Mutating a minibinder against a DnaA C-terminal domain-containing protein

The target was the chromosomal replication initiator DnaA C-terminal domain-containing protein from Aquimarina algiphila.

Target sequence: MMSDNSLAQQYTYTDLQHSVDELVGKYGLEKAVQMLKIFSQNTQIKVTNPRRLKLITDYVVAECAEIFDVNEQQLSSSTIREYREARMACYHLLSKYTGSSYARIGQRFGWEYHNVFYFYHKCEEILSLPGYYKNFIKMYNALEASTINFISKLN

Starting binder: DDLLPNAVEMELLNGLTAILIFDPSGIVSVFVKRRRGRFAEEEVPLERLAAMSPEELAALVERIHRR

Predicted structure:
């Protein structure tokens, strides 16, 4: 038997009915039915509703690895300068565009809030000196533009 | 941390994951992480996605994954 001490159901059928009514109101009946078909079509397809920070973090990390030309799997943990710079850009953009606390952002990367705080403010300093940090700022701006576009589709 | 009312993550039969973002216009943005690098995006009409079998959906996602 699992030692999990919480199995309380957070949702009722009334909550489901409200959510379906909102879906129908936003998309219309036909589109709402089509969405539900996609979600329910096969028990082997796992469908989850993502948390905002998780989804944006996953996107930003993948984009950052490409833009900064670093290995994505090492982006959260490496202490090499290129990786610290890439991760610093991630911290800054996640804080700026999700409003999440430094502690919560740090949890996504395996670092404590002091690490996120330090690199956030270091990034602010670097951005204030665009003539001095041209290469970093070019990469940061590319990542920022991609992040804004992705977030614009989330509502 | 907020749940997103217009997005889902979907793990397909082939083990790949897709992010589907629904627009009220009936267009779905399908984001798939490529083998190496960025997410690739394909816009697909909702009606078309709803008509796909699980196998067809996995094939679509794999095609995007291989871009």
């Amino acid at each position: 038997m699992m030692s999990d001490n919480s199995l309380a159901q957070q949702y009722t059928y009334t909550d489901l009915q409200h959510s379906v009514d909102e879906l129908v109101g936003k998309y219309g009946l036909e589109k709402a039915v089509q969405m539900l078909k996609i979600f329910s079509q096969n028990t082997q397809i796992k469908v989850t509703n993502p948390r905002r920070l998780k989804l944006i973090t996953d996107y930003v990390v993948a984009e950052c690895a490409e833009i900064f030309d670093v290995n994505e799997q090492q982006l959260s943990s490496s202490t090499i300068r290129e990786y610290r710079e890439a991760r610093m850009a991630c911290y800054h953009l996640l804080s700026k565009y999700t409003g999440s606390s430094y502690a919560r952002i740090g949890q996504r990367f395996g670092w404590e809030y002091h690490n996120v705080f330090y690199f956030y403010h270091k990034c602010e300093e670097i951005l204030s000196l665009p003539g001095y940090y041209k290469n970093f700022i070019k990469m940061y701006n590319a990542l920022e533009a991609s992040t804004i576009n992705f977030i614009s589709k989330l509502n | 941390d907020d749940l997103l009312p217009n997005a889902v993550e979907m793990e397909l039969l082939n083990g790949l994951t897709a992010i589907l973002i629904f627009d009220p216009s009936g267009i779905v943005s399908v984001f798939v992480k490529r083998r190496r690098g960025r997410f690739a995006e394909e816009e697909v009409p909702l009606e078309r996605l709803a008509a796909m079998s699980p196998e067809e959906l996995a094939a679509l996602v794999e095609r995007i994954h291989r871009r």

Every structure and every change in binding described here was predicted by computation, and none was checked by measurement.

1. The first variant combined E11K, P24V and R36Q. In the starting binder, E11 on strand 1 made a backbone hydrogen bond with target K46, loop residue P24 rested on target K26 and Y27, and loop residue R36 grazed target E66. The predicted effect was strongly negative. No reliable complex emerged, so no single mutation could be blamed, and the starting binder remained the current lead.

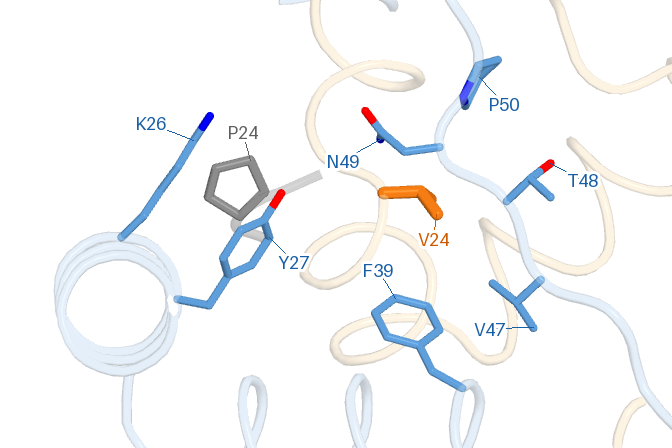
P24V is overlaid on the earlier pose near target K26 and Y27, with the old side chain gray, the new one orange and target residues blue. The close-ups each come from a single predicted structure, whose polar contacts are dashed; the text counts only contacts that most of the models share.

2. I21V shortened a strand 2 residue that lay against target F150, K153 and L154. Its predicted effect was negative. Valine kept target K153 and L154 but no longer reached F150, suggesting that isoleucine's extra carbon helped fill this largely nonpolar patch.

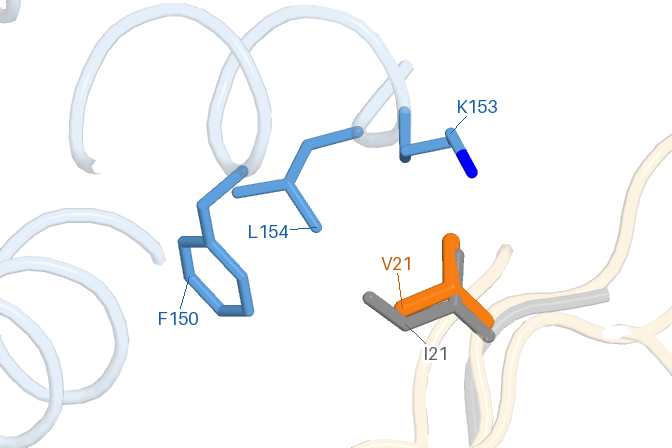
I21V is shown with target F150, K153 and L154.

3. F39Y added a hydroxyl to the binder's strand 4 ring, which contacted target Y59 and A62. The predicted effect was neutral, and the mutation was not kept. Tyrosine touched the same residues, so the ring probably did the same job in both forms.

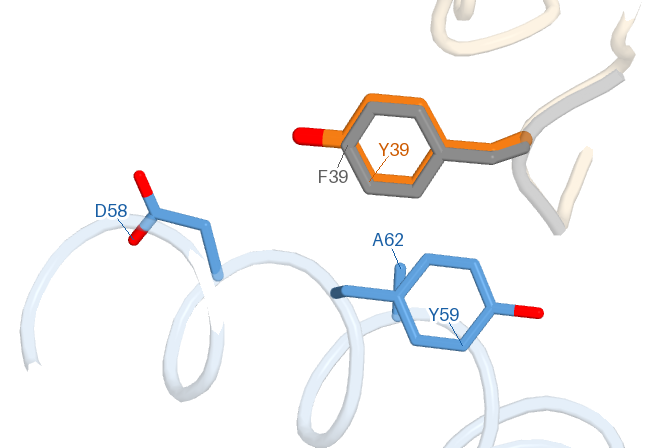
F39Y is shown with target D58, Y59 and A62.

4. D1K, D2E and N6A altered the N-terminal loop. Binder D1 had engaged target R51, R52, L53 and R104, while binder D2 and N6 hydrogen-bonded to the target backbone at R52 and K153, respectively. The effect was predicted to be negative. K1 and E2 found no lasting partners, and A6 only brushed target K26 and Y27. Lysine may have suited the arginine-rich patch poorly, though it was not tested alone.

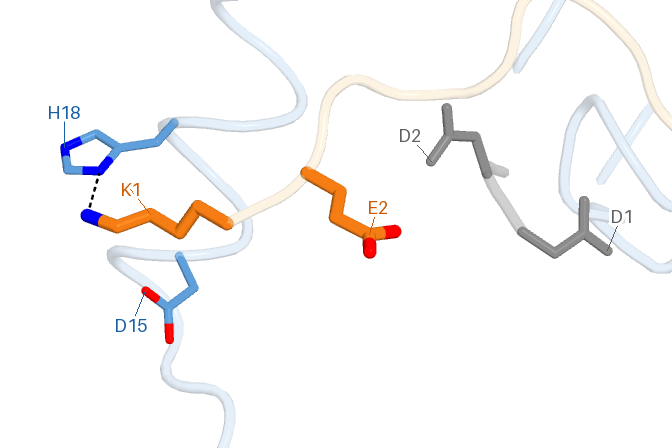
D1K and D2E appear near target D15 and H18, with the old binder overlaid on the new pose.

5. N6D, A7S and F31L came together. Binder N6 had bonded to the backbone of target K153, the backbone of A7 on strand 1 had bonded to target N49, and F31 on strand 3 had met target Y59, F150 and K153. Their predicted effect was negative. D6 formed a salt bridge with target K26 and S7 touched target P50, but L31 retained only F150. Lost aromatic packing may have contributed.

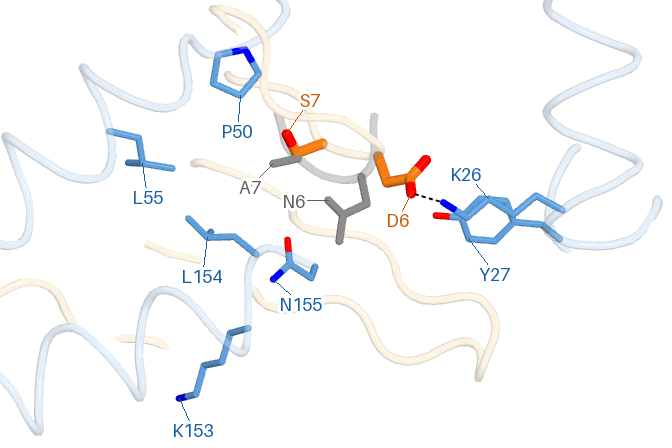
N6D and A7S are shown with target residues including K26, P50 and K153.

6. L20F enlarged a strand 2 residue that only skimmed target I38. This had a negative predicted effect. The ring made no persistent target contact, and binder E9 lost touch with target P50. The added bulk may have disturbed the binder's own packing.

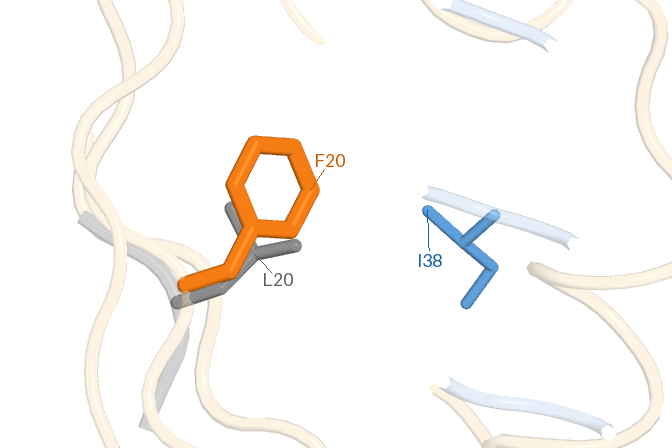
L20F is shown with target I38.

7. D1N, L4V and F22D replaced three well-connected residues. Binder D1 had engaged the target's R51 patch, L4 had nestled against target R52, L55 and L154, and F22 on strand 2 had met target Y27, M35 and F39. The predicted effect was neutral, and the current lead stayed. The new residues made faint contact at most, while binder D2, L12 and I19 gained target R51, I45 and F150, respectively. These gains may have compensated, but the contacts did not fully explain such tolerance.

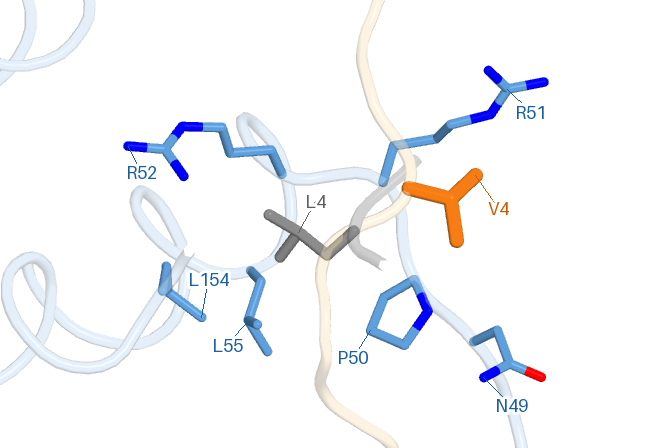
L4V is shown with target N49 to R52, L55 and L154.

8. V8T put a hydroxyl in place of a methyl on strand 1, where valine sat against target F39 and V47. The predicted effect came out negative. Threonine kept only target F39. Since the two side chains have similar shapes, the likely cost was polarity in a greasy site.

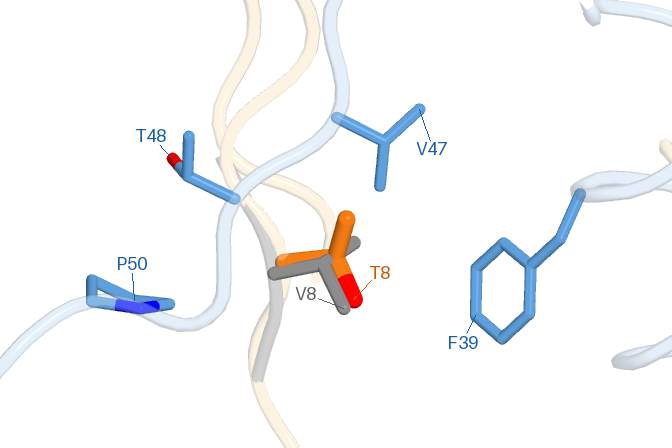
V8T is shown with target F39, V47, T48 and P50.

9. This variant carried D2L, V8A and D23W. Binder D2 had paired its backbone with target R52, V8 had contacted target F39 and V47, and D23 on strand 2 had grazed target Y27. A strongly negative effect was predicted, and the binder could not be placed reliably. Shrinking V8 plausibly removed useful packing, but its share could not be separated from the others.

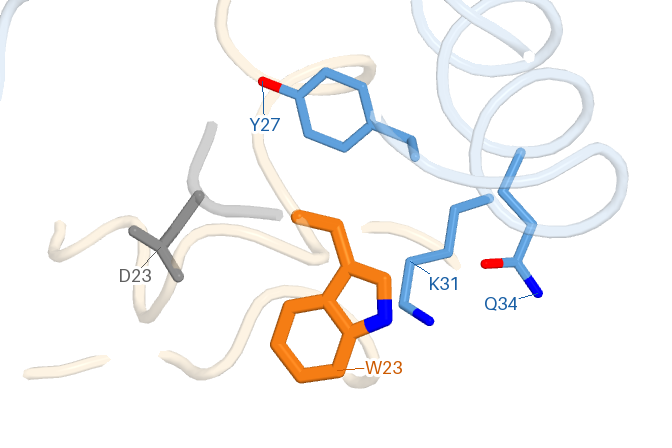
D23W is overlaid on the earlier pose beside target Y27, K31 and Q34.

10. L46M changed a helix 1 residue lying along target K31, Q34 and M35. With a neutral predicted effect, it was not adopted. Methionine kept the same partners, so this stretch of target helix apparently accepted either nonpolar chain.

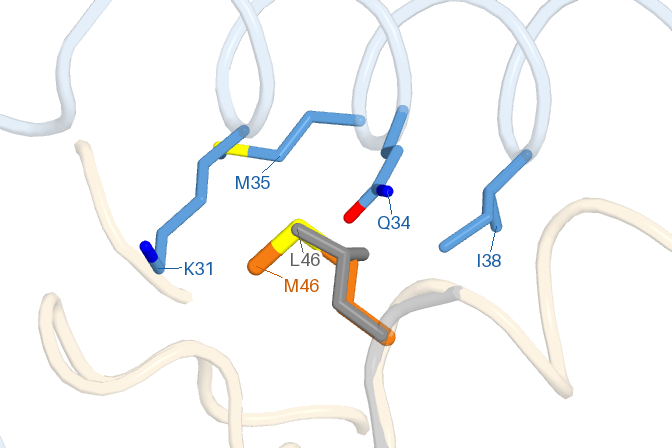
L46M is shown with target K31, Q34, M35 and I38.

11. F31H exchanged the strand 3 ring that met target Y59, F150 and K153. Here the predicted effect was negative. Histidine held only F150, as leucine had in variant 5. This single mutation suggested that spanning the site took a large, nonpolar ring.

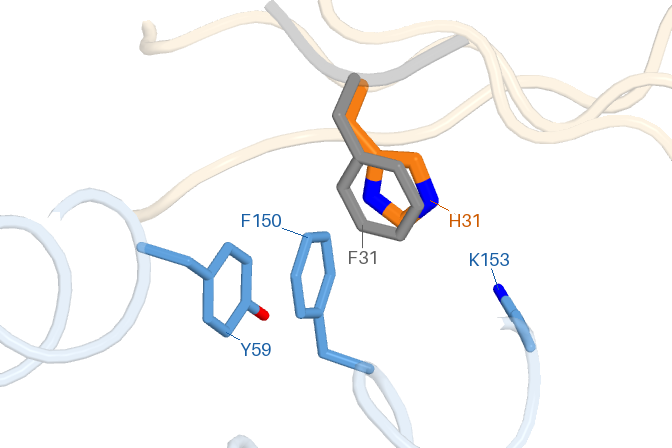
F31H is shown with target Y59, F150 and K153.

12. D1P, L4S and A7L were made together. Binder D1 had engaged the target's R51 patch, L4 had touched target R52, L55 and L154, and the A7 backbone had bonded to target N49. The predicted effect was strongly negative, with no dependable model of the complex. Variant 7 had tolerated other mutations at positions 1 and 4, making bulk at position 7 a reasonable but unproven suspect.

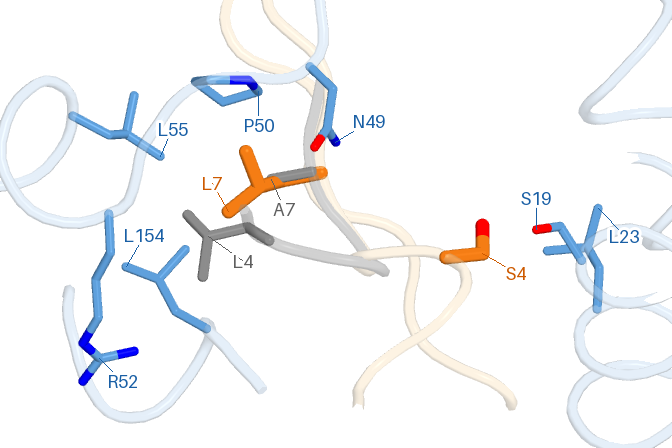
L4S and A7L are overlaid on the earlier pose near target N49, R52, L55 and L154.

13. N6T, I21A and F22L spanned the N-terminal loop and strand 2. Binder N6 had bonded to target K153, I21 had covered target F150, K153 and L154, and F22 had met target Y27, M35 and F39. Together they had a strongly negative predicted effect. T6 found target R52, L55, L154 and N155, but A21 scarcely reached target K153, and L22 lost target F39. An underfilled site at position 21 would agree with variant 2, although all three mutations could have contributed.

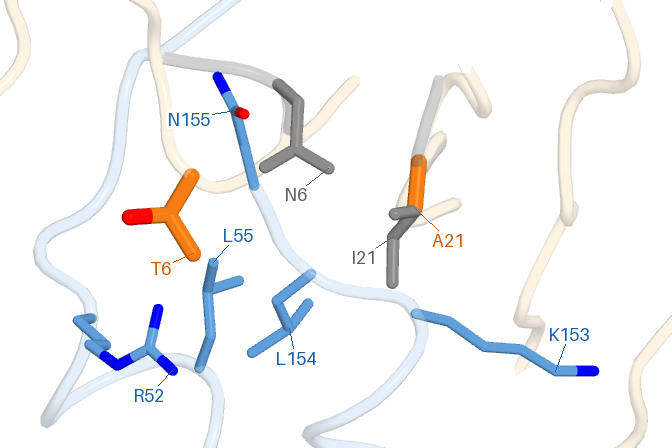
N6T and I21A appear near target R52, L55 and K153 to N155, with the old binder overlaid on the new pose.

14. A7M lengthened the strand 1 residue whose backbone bonded to target N49. The effect predicted was strongly negative. Methionine reached target P50, L55 and L154, but the N49 bond disappeared, as did bonds from binder D1 to target R52 and L53. The longer chain probably displaced the neighboring backbone, so added nonpolar contact came at a price.

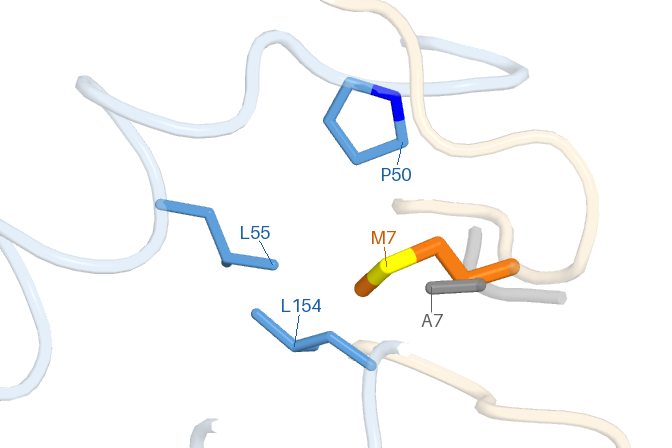
A7M is shown with target P50, L55 and L154.

15. P24F replaced the loop proline resting on target K26 and Y27. Its predicted effect was negative. Phenylalanine touched both, but binder F22 lost its backbone hydrogen bond to target Y27. Proline's rigidity may have held the loop in a suitable shape.

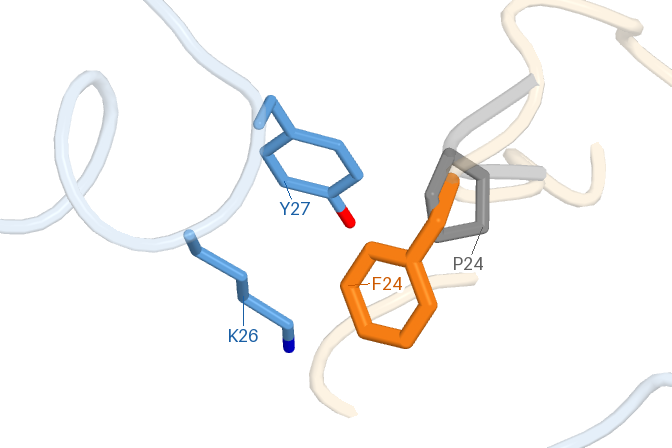
P24F is shown with target K26 and Y27.

16. L3P, L13I and F39Y changed two loops and strand 4. Binder L3 had touched target N49 and R51, L13 target Q44, and binder F39 target Y59 and A62. The predicted effect was positive, and this variant became the current lead. P3 lay against target R52 and paired with its backbone, I13 met target I45, and Y39 kept target Y59 while adding packing and a backbone hydrogen bond to E63. Binder D2 took over D1's bonds to target R51 and R52. F39Y alone had been neutral, so the gain probably required a loop mutation, perhaps proline settling the N-terminus into a shifted position.

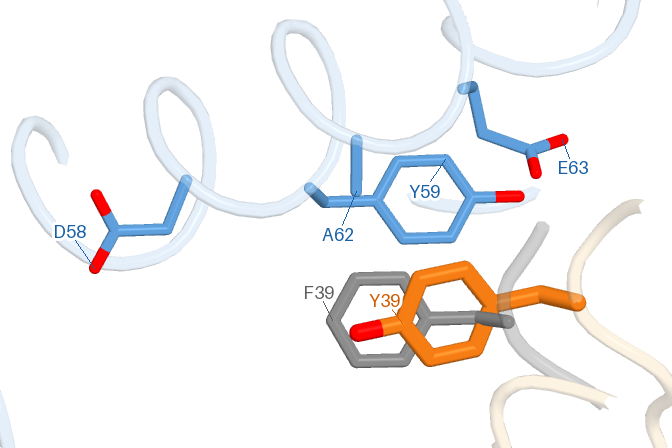
F39Y is shown with target D58, Y59, A62 and E63.

17. L4M, I21F and P24Y were added to the new current lead. There, binder L4 touched target N49 and R51, I21 target F150, K153 and L154, and P24 target Y27. The predicted effect was strongly negative. M4 reached target P50, R52, L55 and L154, F21 traded target K153 for L55, and Y24 met target K26 and Y27. Binder D2 lost its bonds to target R51 and R52. The larger residues may have shifted the fit, and losing P24 echoed variant 15.

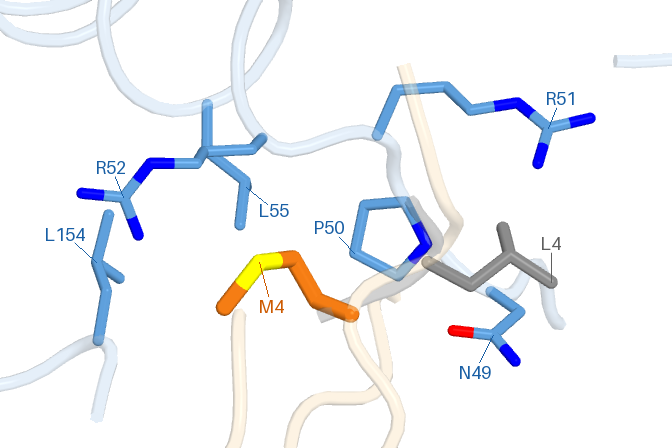
L4M is shown with target N49 to R52, L55 and L154.

18. P3E, F31S and S53A were combined. Binder P3 had paired with target R52, F31 had spanned target Y59, F150 and K153, and loop residue S53 had no lasting target partner. Their predicted effect was strongly negative, and no trustworthy complex resulted. Removing the F31 ring was a likely contributor, given variant 11, though losing P3 could also have mattered.

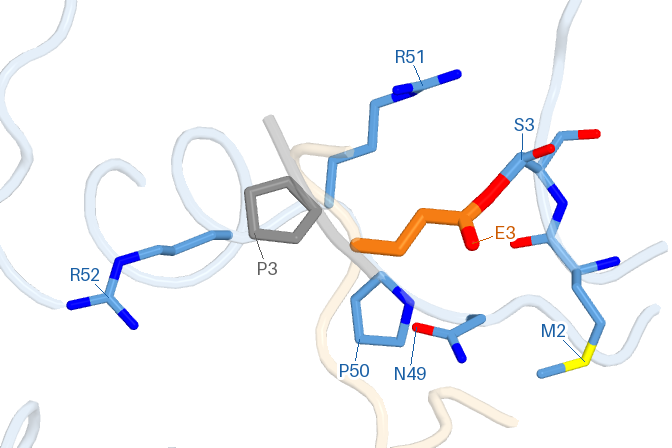
P3E is shown with target residues including N49 to R52.

19. L20A trimmed a strand 2 residue that had no persistent target contact in the current lead. The predicted effect was positive, and the mutation was kept. Alanine also stayed clear of the target, but binder F22 gained target I38 and binder P54 gained target I45, while binder M10 lost target V47. Taken with L20F, this suggested an indirect effect, in which a small residue let its neighbors settle against the target.

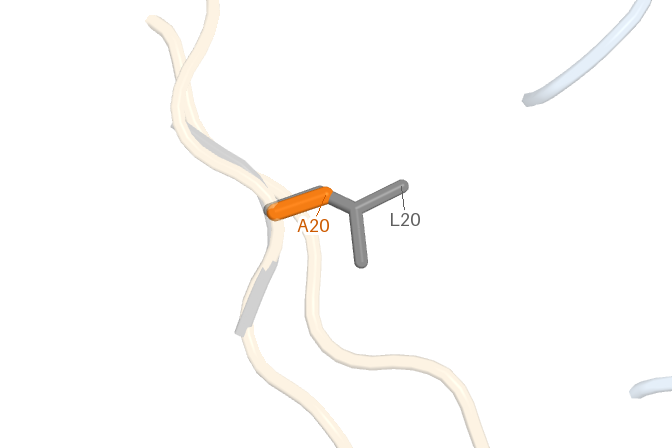
L20A is shown, with no target residue near enough to draw.

Variant 19 was the best design overall, carrying L3P, L13I, L20A and F39Y. Relative to the starting binder, their predicted effect was strongly positive.

Final binder: DDPLPNAVEMELINGLTAIAIFDPSGIVSVFVKRRRGRYAEEEVPLERLAAMSPEELAALVERIHRR

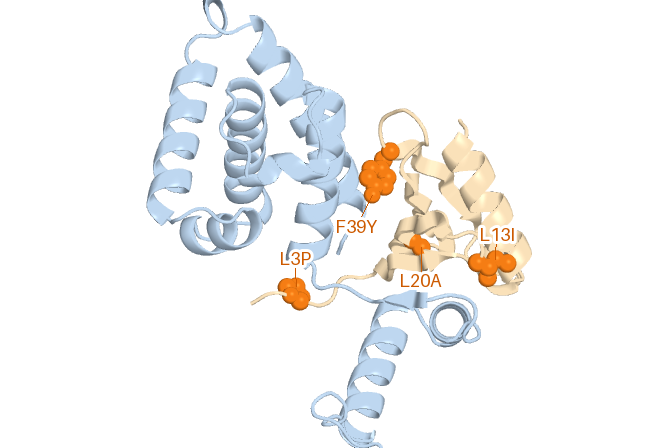
The final complex is shown with the target pale blue, the binder pale orange and side chains that differ from the start as orange spheres.

Against this target, the predictions favored closely fitted nonpolar side chains on the binder's strands: valine at 8 against target F39 and V47, isoleucine at 21 against target F150 and L154, and phenylalanine at 31 against target Y59 and F150. Binder position 39 accepted phenylalanine or tyrosine, and position 46 leucine or methionine. In the final model, binder E9 and E11 paired backbones with target T48 and K46, acidic D2 sat by target R51 and R104, and salt bridges joined binder K33 and R38 to target E66 and E63, and binder E41 and E43 to target K153.

The predictions also favored alanine at binder positions 7 and 20, proline at 24 and, as part of a combination, proline at 3. They disfavored polarity at 8, smaller side chains at 21 and 31, and added bulk at 7, 20 and 24, even where that bulk made new contacts.